# A nanobody and its interface with an MmcQ/YjbR family protein

The starting design was a nanobody (VHH) of 118 residues, and the modeling could not place it with confidence on its target, an MmcQ/YjbR family DNA-binding protein from Alloprevotella. All structures here were computed, and every verdict on binding is a prediction from a modeled interface, not a measurement.

Target sequence: MDIEEFRDYCLSLPGTTEKMPFTEVHRAEVRGILVFCVADRWYCLVDVDEFNHFTIKYPPEEALQLRKTYEEVRPGWHMNKRHWITVSLEGTLDDDFIRQLLRRAHATLVATLPKRERVKYEQSAE

Starting design: QWQLVESGGGLVQAGGSLRLSCTASGFTGSIPLAGWYRQTAGNEREWVAFIFGKDIPPYADSVKGRFTISRDNAKNTVYLQMNSLKPEDTAVYYCATFDDNEDSKMSWGQGTPVTVSS

In silico complex, binder last:
């Protein structure tokens, strides 16, 4: 999966918008971090200058199990280690597994919204 | 519930210094991303500086070499040291921090006014 495919998939999830919180003013010395949000809340971060990992919000118990199971899954980069994981794109995880992680991260973020807001952004589950 | 409490603003003469503080009162997480913005009347809020993790902090060109952002994780406090102040630095200064524990969003302080007289 390349950065364009990754970006397109995140943006296909209900209510997802993107931001670049550090590069709004075109700073060459600032890391190019792209953030995917619902209702201004972040669920995924990716480095666009060095697309080899991504960081997502995740349920704590599942995050712990993923970190035990996959070498590619580590505690969240610069983020709360209980609620965030960093996933390597340079390992053996296939694109369908990456999409599942992204869907789960989106659902995890949406579950933090007030109940009346959640219905706007809930995924069509299959 | 936690909140951001800004302090350290006030009136200072050109060439002077101020140290702004922003404390995350009641916050128990980490502060992975924090920054300072400023706003003059009738204008949009302008970015001043950021800290993200352990990366070297970037600064707006207008403040480079004069302002230093820093952080004390033990106190959940972010600082902006402002030296060699100019009348153009007159603004309301806002801190912003990312809440990576509950809301996963940027939170803003109420602002602290800084006036630099010539």
């Amino acid at each position: 999966m390349d950065i364009e495919e990754f970006r397109d998939y995140c943006l296909s999830l209900p209510g997802t918008t993107e931001k670049m919180p550090f590069t709004e003013v075109h700073r060459a010395e600032v890391r190019g971090i792209l953030v995917f949000c619902v209702a201004d809340r972040w669920y995924c971060l990716v480095d666009v200058d060095e697309f080899n990992h991504f960081t997502i919000k995740y349920p704590p118990e599942e995050a712990l199990q993923l970190r035990k199971t996959y070498e590619e899954v580590r505690p969240g980069w610069h983020m709360n280690k209980r609620h965030w994981i960093t996933v390597s794109l340079e390992g053996t995880l296939d694109d369908d597994f990456i999409r599942q992680l992204l869907r789960r991260a989106h659902a995890t973020l949406v579950a933090t919204l007030p109940k009346r807001e959640r219905v706007k952004y809930e995924q069509s589950a299959e | 519930q936690w909140q951001l409490v800004e302090s350290g603003g006030g009136l200072v003469q050109a060439g002077g210094s101020l140290r702004l503080s922003c404390t995350a009162s009641g916050f128990t997480g980490s502060i992975p991303l924090a920054g300072w913005y400023r706003q003059t009347a009738g204008n949009e809020r302008e970015w001043v500086a950021f800290i993200f993790g352990k990366d070297i902090p970037p600064y707006a060109d207008s403040v480079k070499g004069r302002f230093t952002i820093s952080r004390d994780n033990a106190k959940n406090t972010v600082y902006l040291q402002m030296n060699s102040l100019k009348p153009e630095d007159t603004a309301v200064y806002y801190c912003a921090t990312f809440d990576d524990n509950e809301d996963s969003k940027m939170s803003w302080g109420q602002g602290t006014p800084v006036t630099v007289s010539s």

Residues are numbered sequentially along each chain, not by an antibody scheme. Each trial made one or more substitutions in the template, meaning the best binder up to that point, and was compared with it.

## Polar side chains in CDR2 and CDR3

Trial 1 made D55S in CDR2, exchanging a carboxylate for a small, neutral hydroxyl. Because the template had no reliable pose, Asp55 had no assignable partners. Predicted binding was reduced. The variant could not be placed reliably either, so no contact explained the loss, and Asp55 stayed.

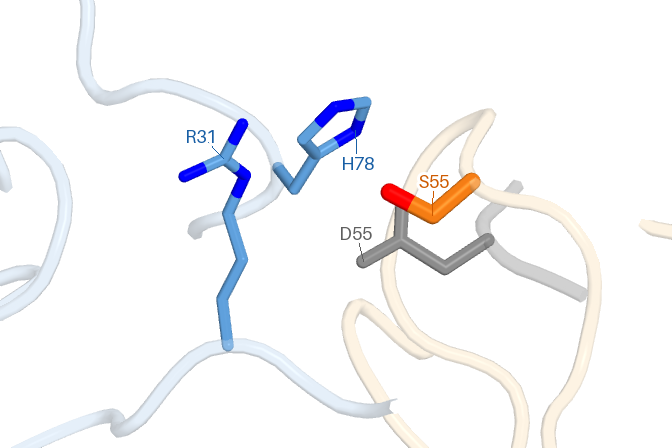
The D55S substitution, with the old side chain in gray, the new one in orange and the target's Arg31 and His78 in blue. In every panel, a dashed line is a polar contact in that particular model; the description keeps to bonds found in a majority of the models.

Trial 2 removed a different negative charge with D100T in CDR3, where the partners of Asp100 were equally uncertain. The calculation disfavored the change. With Thr100 the nanobody still lacked a well-defined position, which left the cause open, and the starting design remained the template.

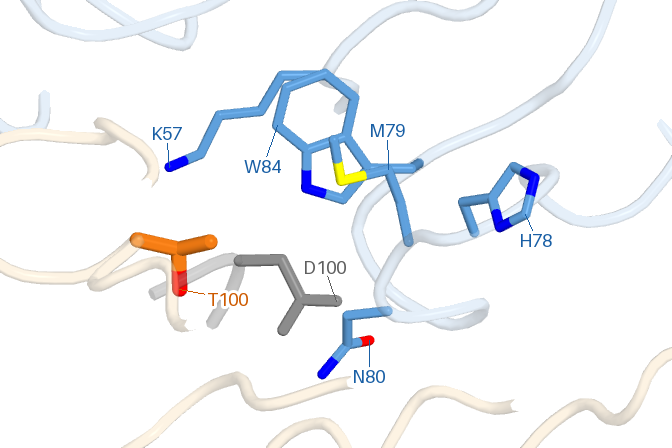
D100T, shown with the target's Lys57, His78, Met79, Asn80 and Trp84.

Trial 3 combined N101T+K105R in CDR3, turning an amide into a branched alcohol and an amine into a guanidinium group. Neither old residue had contacts that could be trusted. Predicted binding improved, and the pair was carried forward.

The nanobody now had a defined pose. Its Thr101 made a backbone hydrogen bond to the target's Lys57 and rested against the target's Asn80 and His83. Its Arg105 lay against the target's Arg41, despite their like charges. Arginines can stack through their flat guanidinium groups, which may have made this pairing acceptable, but the gain could not be assigned to either substitution alone.

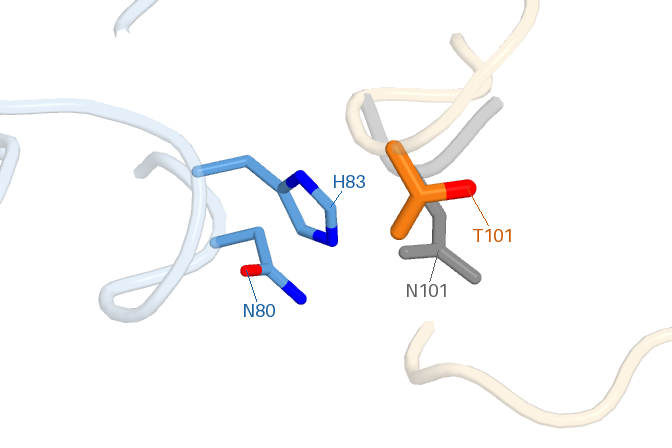
N101T beside the target's Asn80 and His83.

## Around the target's Trp42 and Arg27

In trial 4, F98W enlarged a CDR3 aromatic ring. Phe98 had nestled against a hydrophobic cluster formed by the target's Trp42, Met79 and Trp84. Predicted binding was sharply reduced, and the template kept its phenylalanine. The variant had no dependable pose, so a plausible inference is that the larger indole did not fit where the phenyl ring had.

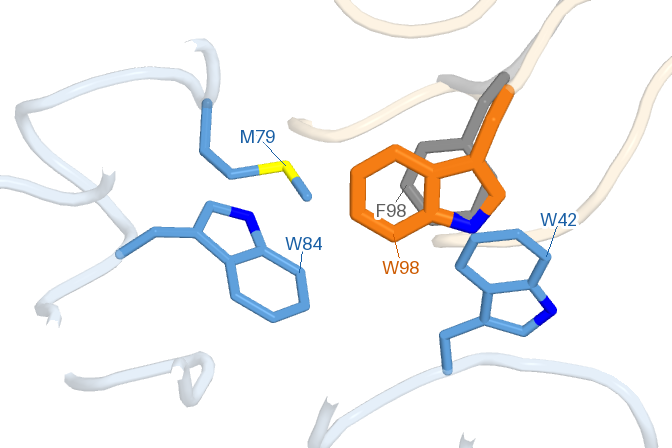
F98W among the target's Trp42, Met79 and Trp84.

Trial 5 introduced aromatic side chains in two loops with P58F+D103W. Pro58 in CDR2 had contacted the target's Val25 and Arg27, while Asp103 in CDR3 had formed a salt bridge with the target's Arg41. This pair was strongly disfavored by the calculation and was dropped. The modeling no longer settled on a placement. Losing the salt bridge, losing proline's backbone restraint or adding bulk could each have been responsible, and the trial did not separate them.

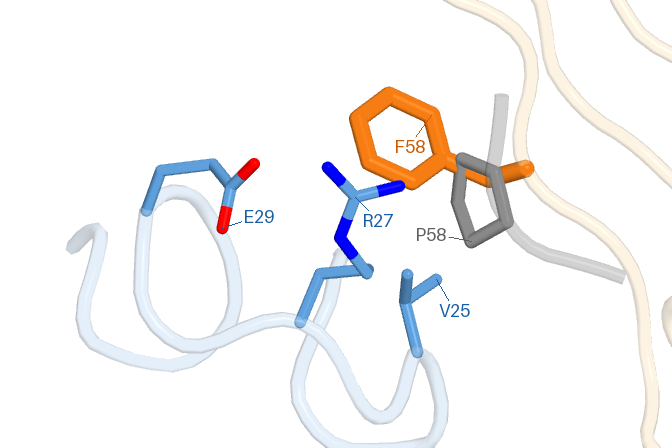
P58F, with the variant laid onto the earlier design's pose, near the target's Val25, Arg27 and Glu29.

Trial 6 tested S104V in CDR3. Ser104 had lain against the target's Trp42, a strand residue, and the two were joined by a hydrogen bond between their backbones. The serine also hydrogen-bonded to the target's Lys57. The result was a large reduction in predicted binding, so Ser104 stayed. No reliable pose remained. Valine has no hydroxyl and branches close to the main chain, so it may have both removed a polar interaction and crowded the backbone pairing.

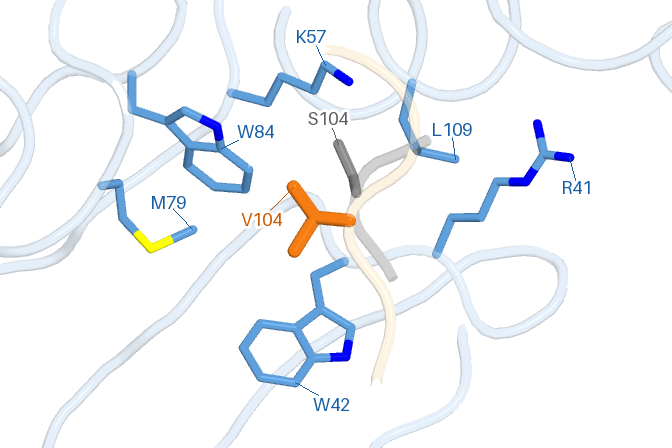
S104V with the target's Arg41, Trp42, Lys57, Met79, Trp84 and Leu109.

## CDR1 and CDR2 at the target's His78 loop

Trial 7 made P32A+F52Y. Pro32 in CDR1 had only grazed the target's His78, and Phe52 in CDR2 had leaned on the target's Val30, Trp77 and His78. The calculation favored the pair, which became part of the template.

The pose shifted. Ala32 sat more closely against the target's His78, while Tyr52 contacted the target's Ile33, Trp77 and His78 and hydrogen-bonded to the backbone of that tryptophan. In the binder's framework, Tyr37 gained a hydrogen bond to the backbone of the target's Pro21, and Trp47 moved from the target's Val25 to its Phe22 and Thr23. The binder's Pro58 and Thr101 lost touch with the target's Arg27 and Asn80, respectively. The benefit may have come from this broad reseating, and neither substitution could be credited separately.

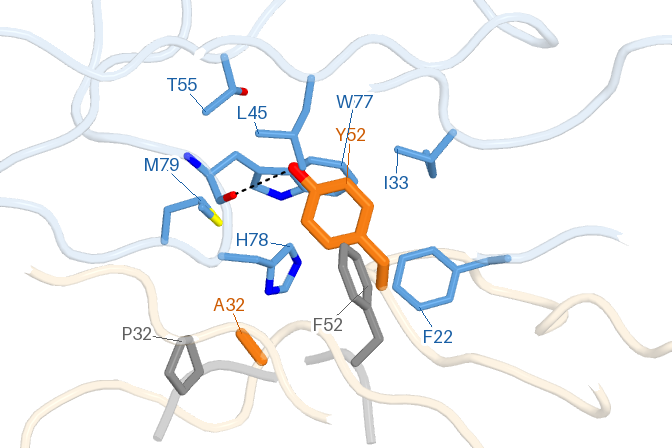
P32A+F52Y, with target residues including Phe22, Ile33, Trp77, His78 and Met79.

In trial 8, G53N added a side chain at the next CDR2 position, where glycine had made only glancing contact with the target's Trp77 and His78. Predicted binding was reduced, and Gly53 was retained. Asn53 pressed against both target residues, but the binder's Tyr52 lost its contacts with them, including the hydrogen bond. The asparagine seems to have displaced its neighbor. New contacts from the binder's Asp100 to the target's Trp84, and from Thr101 to the target's Asn80, evidently did not compensate.

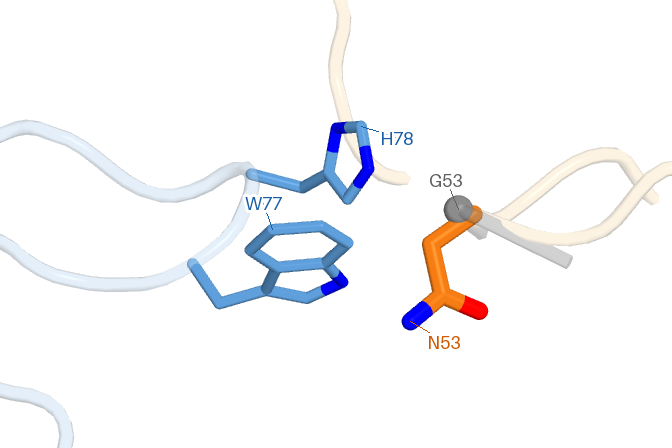
G53N next to the target's Trp77 and His78.

Trial 9 made Y52N, replacing the ring that touched the target's Ile33, Trp77 and His78 with a short amide. It was disfavored by the calculation, leaving Tyr52 in the template. Asn52 made a backbone hydrogen bond to the target's His78 but reproduced none of the ring's packing. Elsewhere, the binder's Lys54 gained a salt bridge with the target's Glu50, and Thr101 of the binder lost its bond to the target's Lys57. Polar contacts were probably a poor exchange for an aromatic surface here.

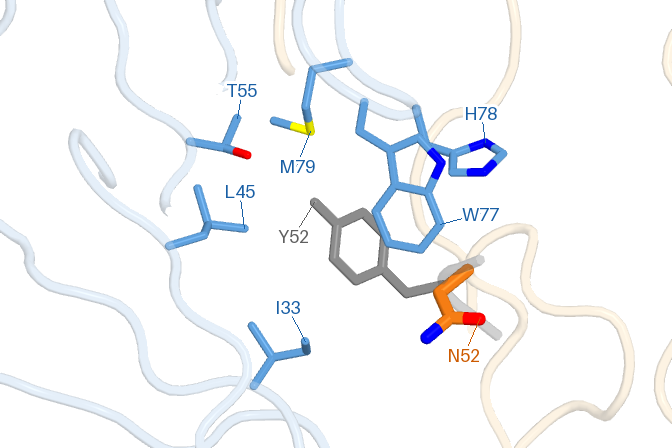
Y52N, shown with the target's Ile33, Leu45, Thr55, Trp77, His78 and Met79.

## CDR3 opposite the target's Arg41

Trial 10 made R105N. Arg105 had lain against the target's Arg41, and asparagine removed the like charge while shortening the side chain. Predicted binding was greatly reduced, and the substitution was discarded. The variant could not be positioned with confidence, which suggested that the arginine contributed more than any repulsion cost.

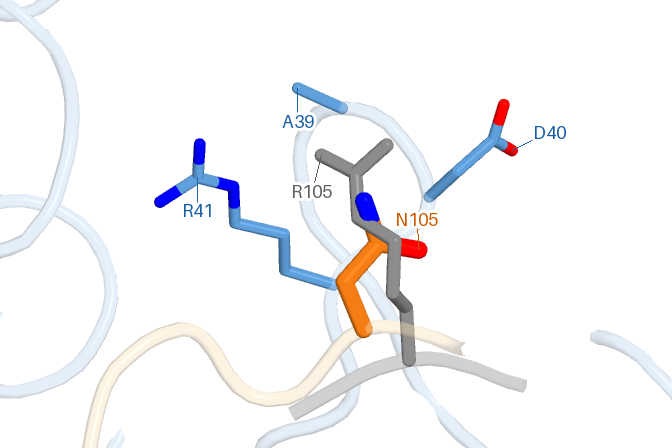
R105N near the target's Ala39, Asp40 and Arg41.

Trial 11 reversed the charge with R105D, putting a carboxylate at the position that touched the target's Arg41. The calculation strongly disfavored it, and Arg105 stayed. There was no trustworthy pose in which to find a new salt bridge. Asparagine and aspartate are both short, so lost reach and contact surface could account for both results. The target's Arg41 also directly follows its Asp40, so the local surface may have been less positive than one contact implied.

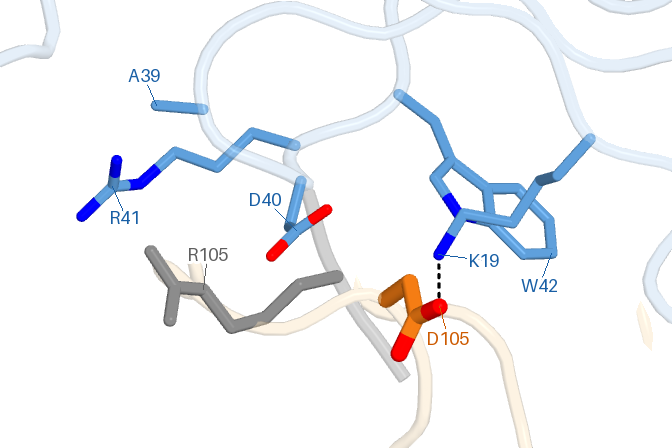
R105D with the target's Lys19, Ala39, Asp40, Arg41 and Trp42.

## The target's Phe22, Trp42 and Met79 surface

Trial 12 placed a charge in CDR1 with L33R. Leu33 had made hydrophobic contact with the target's Phe22 and Trp42. Predicted binding was improved, and Arg33 entered the template.

The arginine gave up those contacts for a hydrogen bond to the backbone of the target's His78. The binder's Tyr52 left the target's Trp77 and reached its Phe22, while the binder's Phe98 lost contact with the target's Trp84. Framework residue Glu46 came against the target's Val25 and near the like charge of its Glu24. The new hydrogen bond, the relocated tyrosine or both may have outweighed the losses.

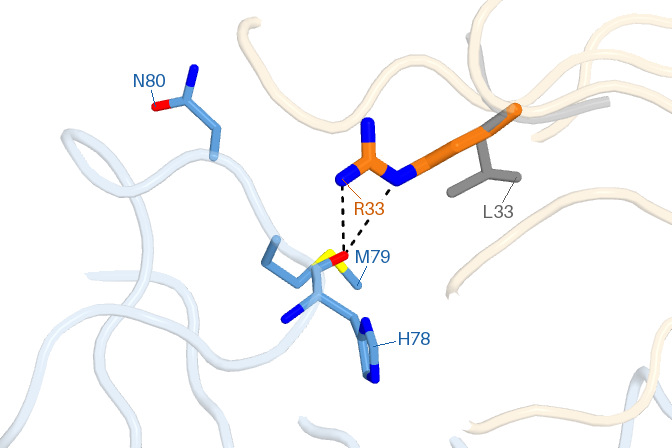
L33R, with the old binder laid onto the new pose, beside the target's His78, Met79 and Asn80.

Trial 13 enlarged two side chains with F50W+S104L. Phe50 in CDR2 had rested on the target's Phe22, and Ser104 still paired with the backbone of the target's Trp42 and hydrogen-bonded to its Lys57. Predicted binding was steeply reduced, so neither change was kept. The pose became uncertain. Crowding at position 104 would agree with the valine result, although Trp50 could also have contributed.

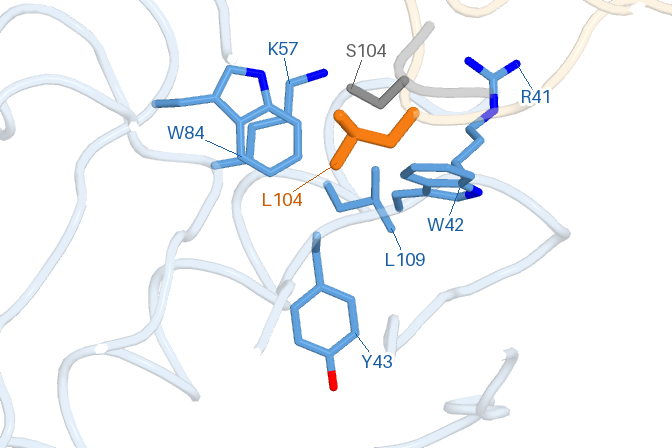
S104L, with the variant laid onto the earlier design's pose, among target residues including Arg41, Trp42, Lys57 and Trp84.

Trial 14 changed the serine alone with S104I, again at the site of the hydrogen bonds to the target's Trp42 and Lys57. This was heavily disfavored by the calculation, and the template stood. Like the valine and leucine variants, it had no reliable placement. Together they suggested that the close approach of the two backbones required a small, polar residue, although size and polarity were not tested separately.

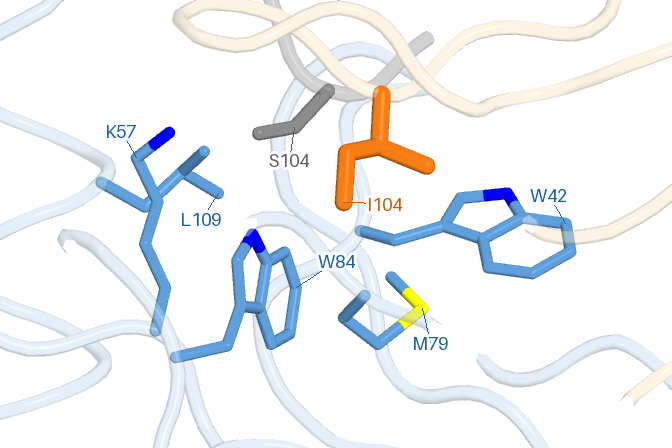
S104I with the target's Trp42, Lys57, Met79, Trp84 and Leu109.

In trial 15, F98I put a branched aliphatic chain in place of the ring that lay against the target's Trp42 and Met79. Predicted binding was reduced, and Phe98 remained. Ile98 still touched the target's Trp42 but no longer reached its Met79. The binder's Glu46 also moved away from the target's Glu24, which did not rescue the variant. With tryptophan and isoleucine both disfavored, phenylalanine appeared to offer a suitable size and shape.

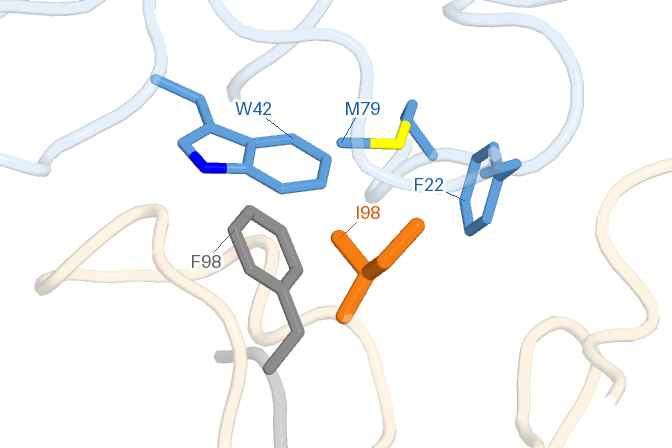
F98I facing the target's Phe22, Trp42 and Met79.

Trial 16 removed a hydroxyl with Y52F, restoring the starting residue. In this template, Tyr52 sat among the target's Phe22, Trp42, His78 and Met79, without its earlier hydrogen bond. The calculation favored phenylalanine, and it was carried forward.

Phe52 contacted the target's Phe22, Trp42, Leu45 and Met79. The binder's Ser104 also gained a hydrogen bond to the backbone of the target's Trp42 and closer contact with its Lys57 and Trp84. An unpaired hydroxyl is costly in nonpolar surroundings, which may explain why phenylalanine suited this pose better.

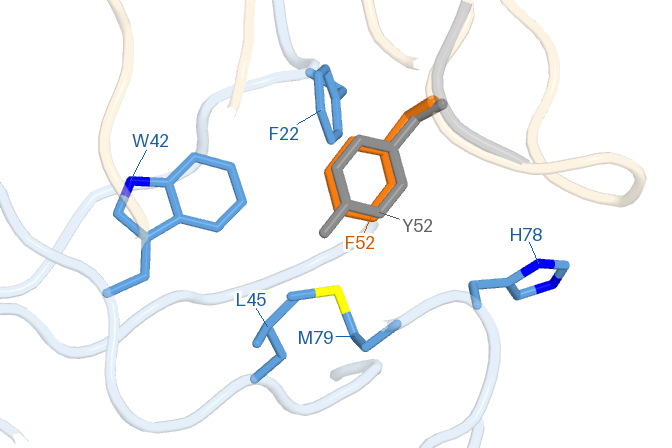
Y52F among the target's Phe22, Trp42, Leu45, His78 and Met79.

Trial 17 made R33L, another return to a starting residue, removing the arginine that hydrogen-bonded to the backbone of the target's His78. Predicted binding improved, and Leu33 joined the template.

The leucine settled against the target's Phe22, and the pose shifted. The binder's Trp47 left the target's Phe22 for its Val25 and Arg27, and the binder's Phe50 also reached that valine. The binder's Tyr37 lost its bond to the target's Pro21, while the like-charge approach between binder Glu46 and target Glu24 disappeared. Since opposite exchanges at position 33 were each favored, the preference probably depended on context: arginine ranked higher alongside Tyr52, and leucine alongside Phe52.

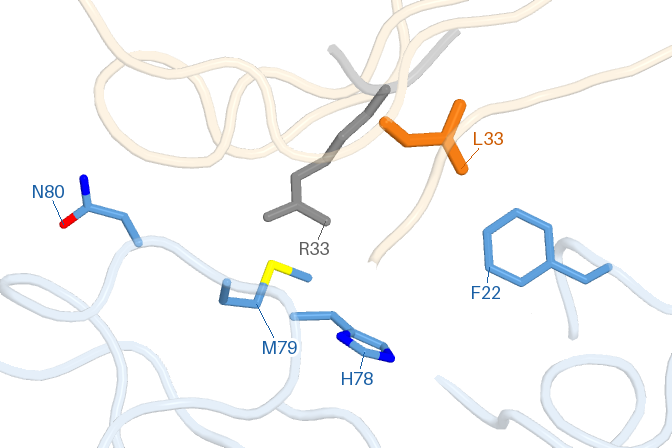
R33L with the target's Phe22, His78, Met79 and Asn80.

## CDR3 at the target's Asn80 and Trp84

Trial 18 applied D100T to a template with a defined pose. Asp100 lay against the target's Met79, Asn80 and Trp84. It hydrogen-bonded to the backbone of that asparagine and, through its own backbone, to that tryptophan. Predicted binding was greatly reduced, and Asp100 was kept.

Thr100 preserved the hydrogen bonds but lost the packing against the target's Trp84. Farther away, the binder's Trp47 and Pro57 left the target's Arg27, and the binder's Ile56 left the target's Glu29, which now lay near the like-charged binder residue Asp55. The binder's Trp47 and Pro58 picked up the target's Glu24 and Val25, respectively. The local change hardly explained so large a penalty, though these distant rearrangements may have contributed.

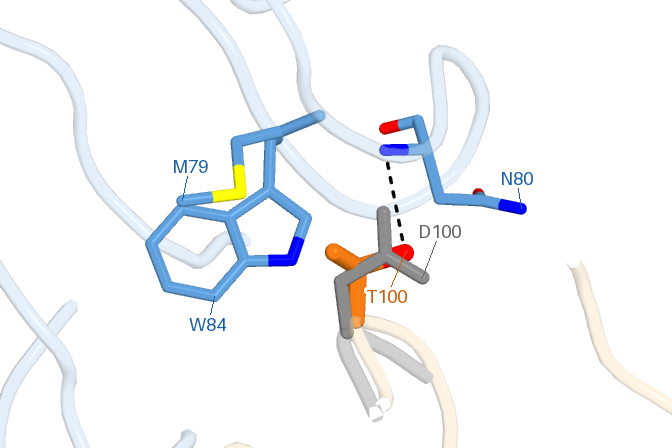
D100T beside the target's Met79, Asn80 and Trp84.

## The interface as a whole

The best design of the series was the template from trial 17. It differed from the start by P32A+N101T+K105R, had a confidently modeled interface and showed greatly improved predicted binding.

Final design: QWQLVESGGGLVQAGGSLRLSCTASGFTGSIALAGWYRQTAGNEREWVAFIFGKDIPPYADSVKGRFTISRDNAKNTVYLQMNSLKPEDTAVYYCATFDDTEDSRMSWGQGTPVTVSS

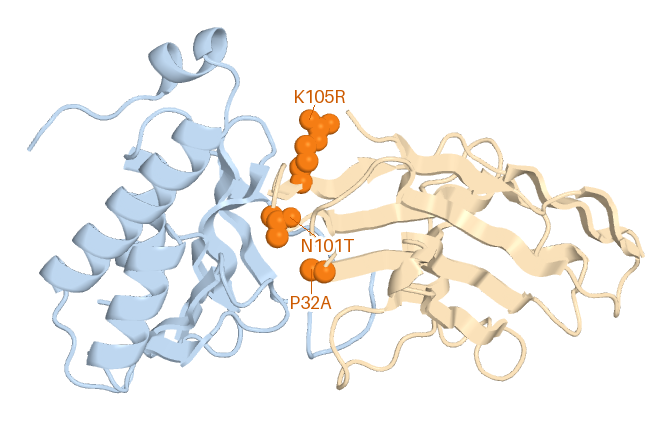
The whole final complex, with the target in pale blue, the binder in pale orange and the side chains that differ from the start as orange spheres.

The predictions favored a binder whose CDR3 fitted closely against the target's strand residues Arg41, Trp42, Lys57 and Trp84 and the loop around its Met79. On the binder, that meant a phenyl ring at position 98, aspartate at 100 and a small, polar serine at 104, where the backbones paired. The binder's Asp103 and Arg105 both met the target's Arg41, with Asp103 supplying a salt bridge, and Thr101 was favored when introduced together with Arg105.

Elsewhere, the calculation favored nonpolar side chains against the target's Phe22, with an aromatic residue at binder position 52, best of all phenylalanine combined with Leu33. The binder's Phe50 joined that patch. Its framework residues Trp47 and Asp61 engaged the target's Arg27 through packing and a salt bridge, respectively, although neither was varied.

The predictions argued against larger hydrophobic residues at binder position 104, tryptophan or isoleucine at 98, threonine at 100 and short polar residues at 52 or 105. They also disfavored asparagine in place of Gly53 and, in the starting design, serine in place of Asp55.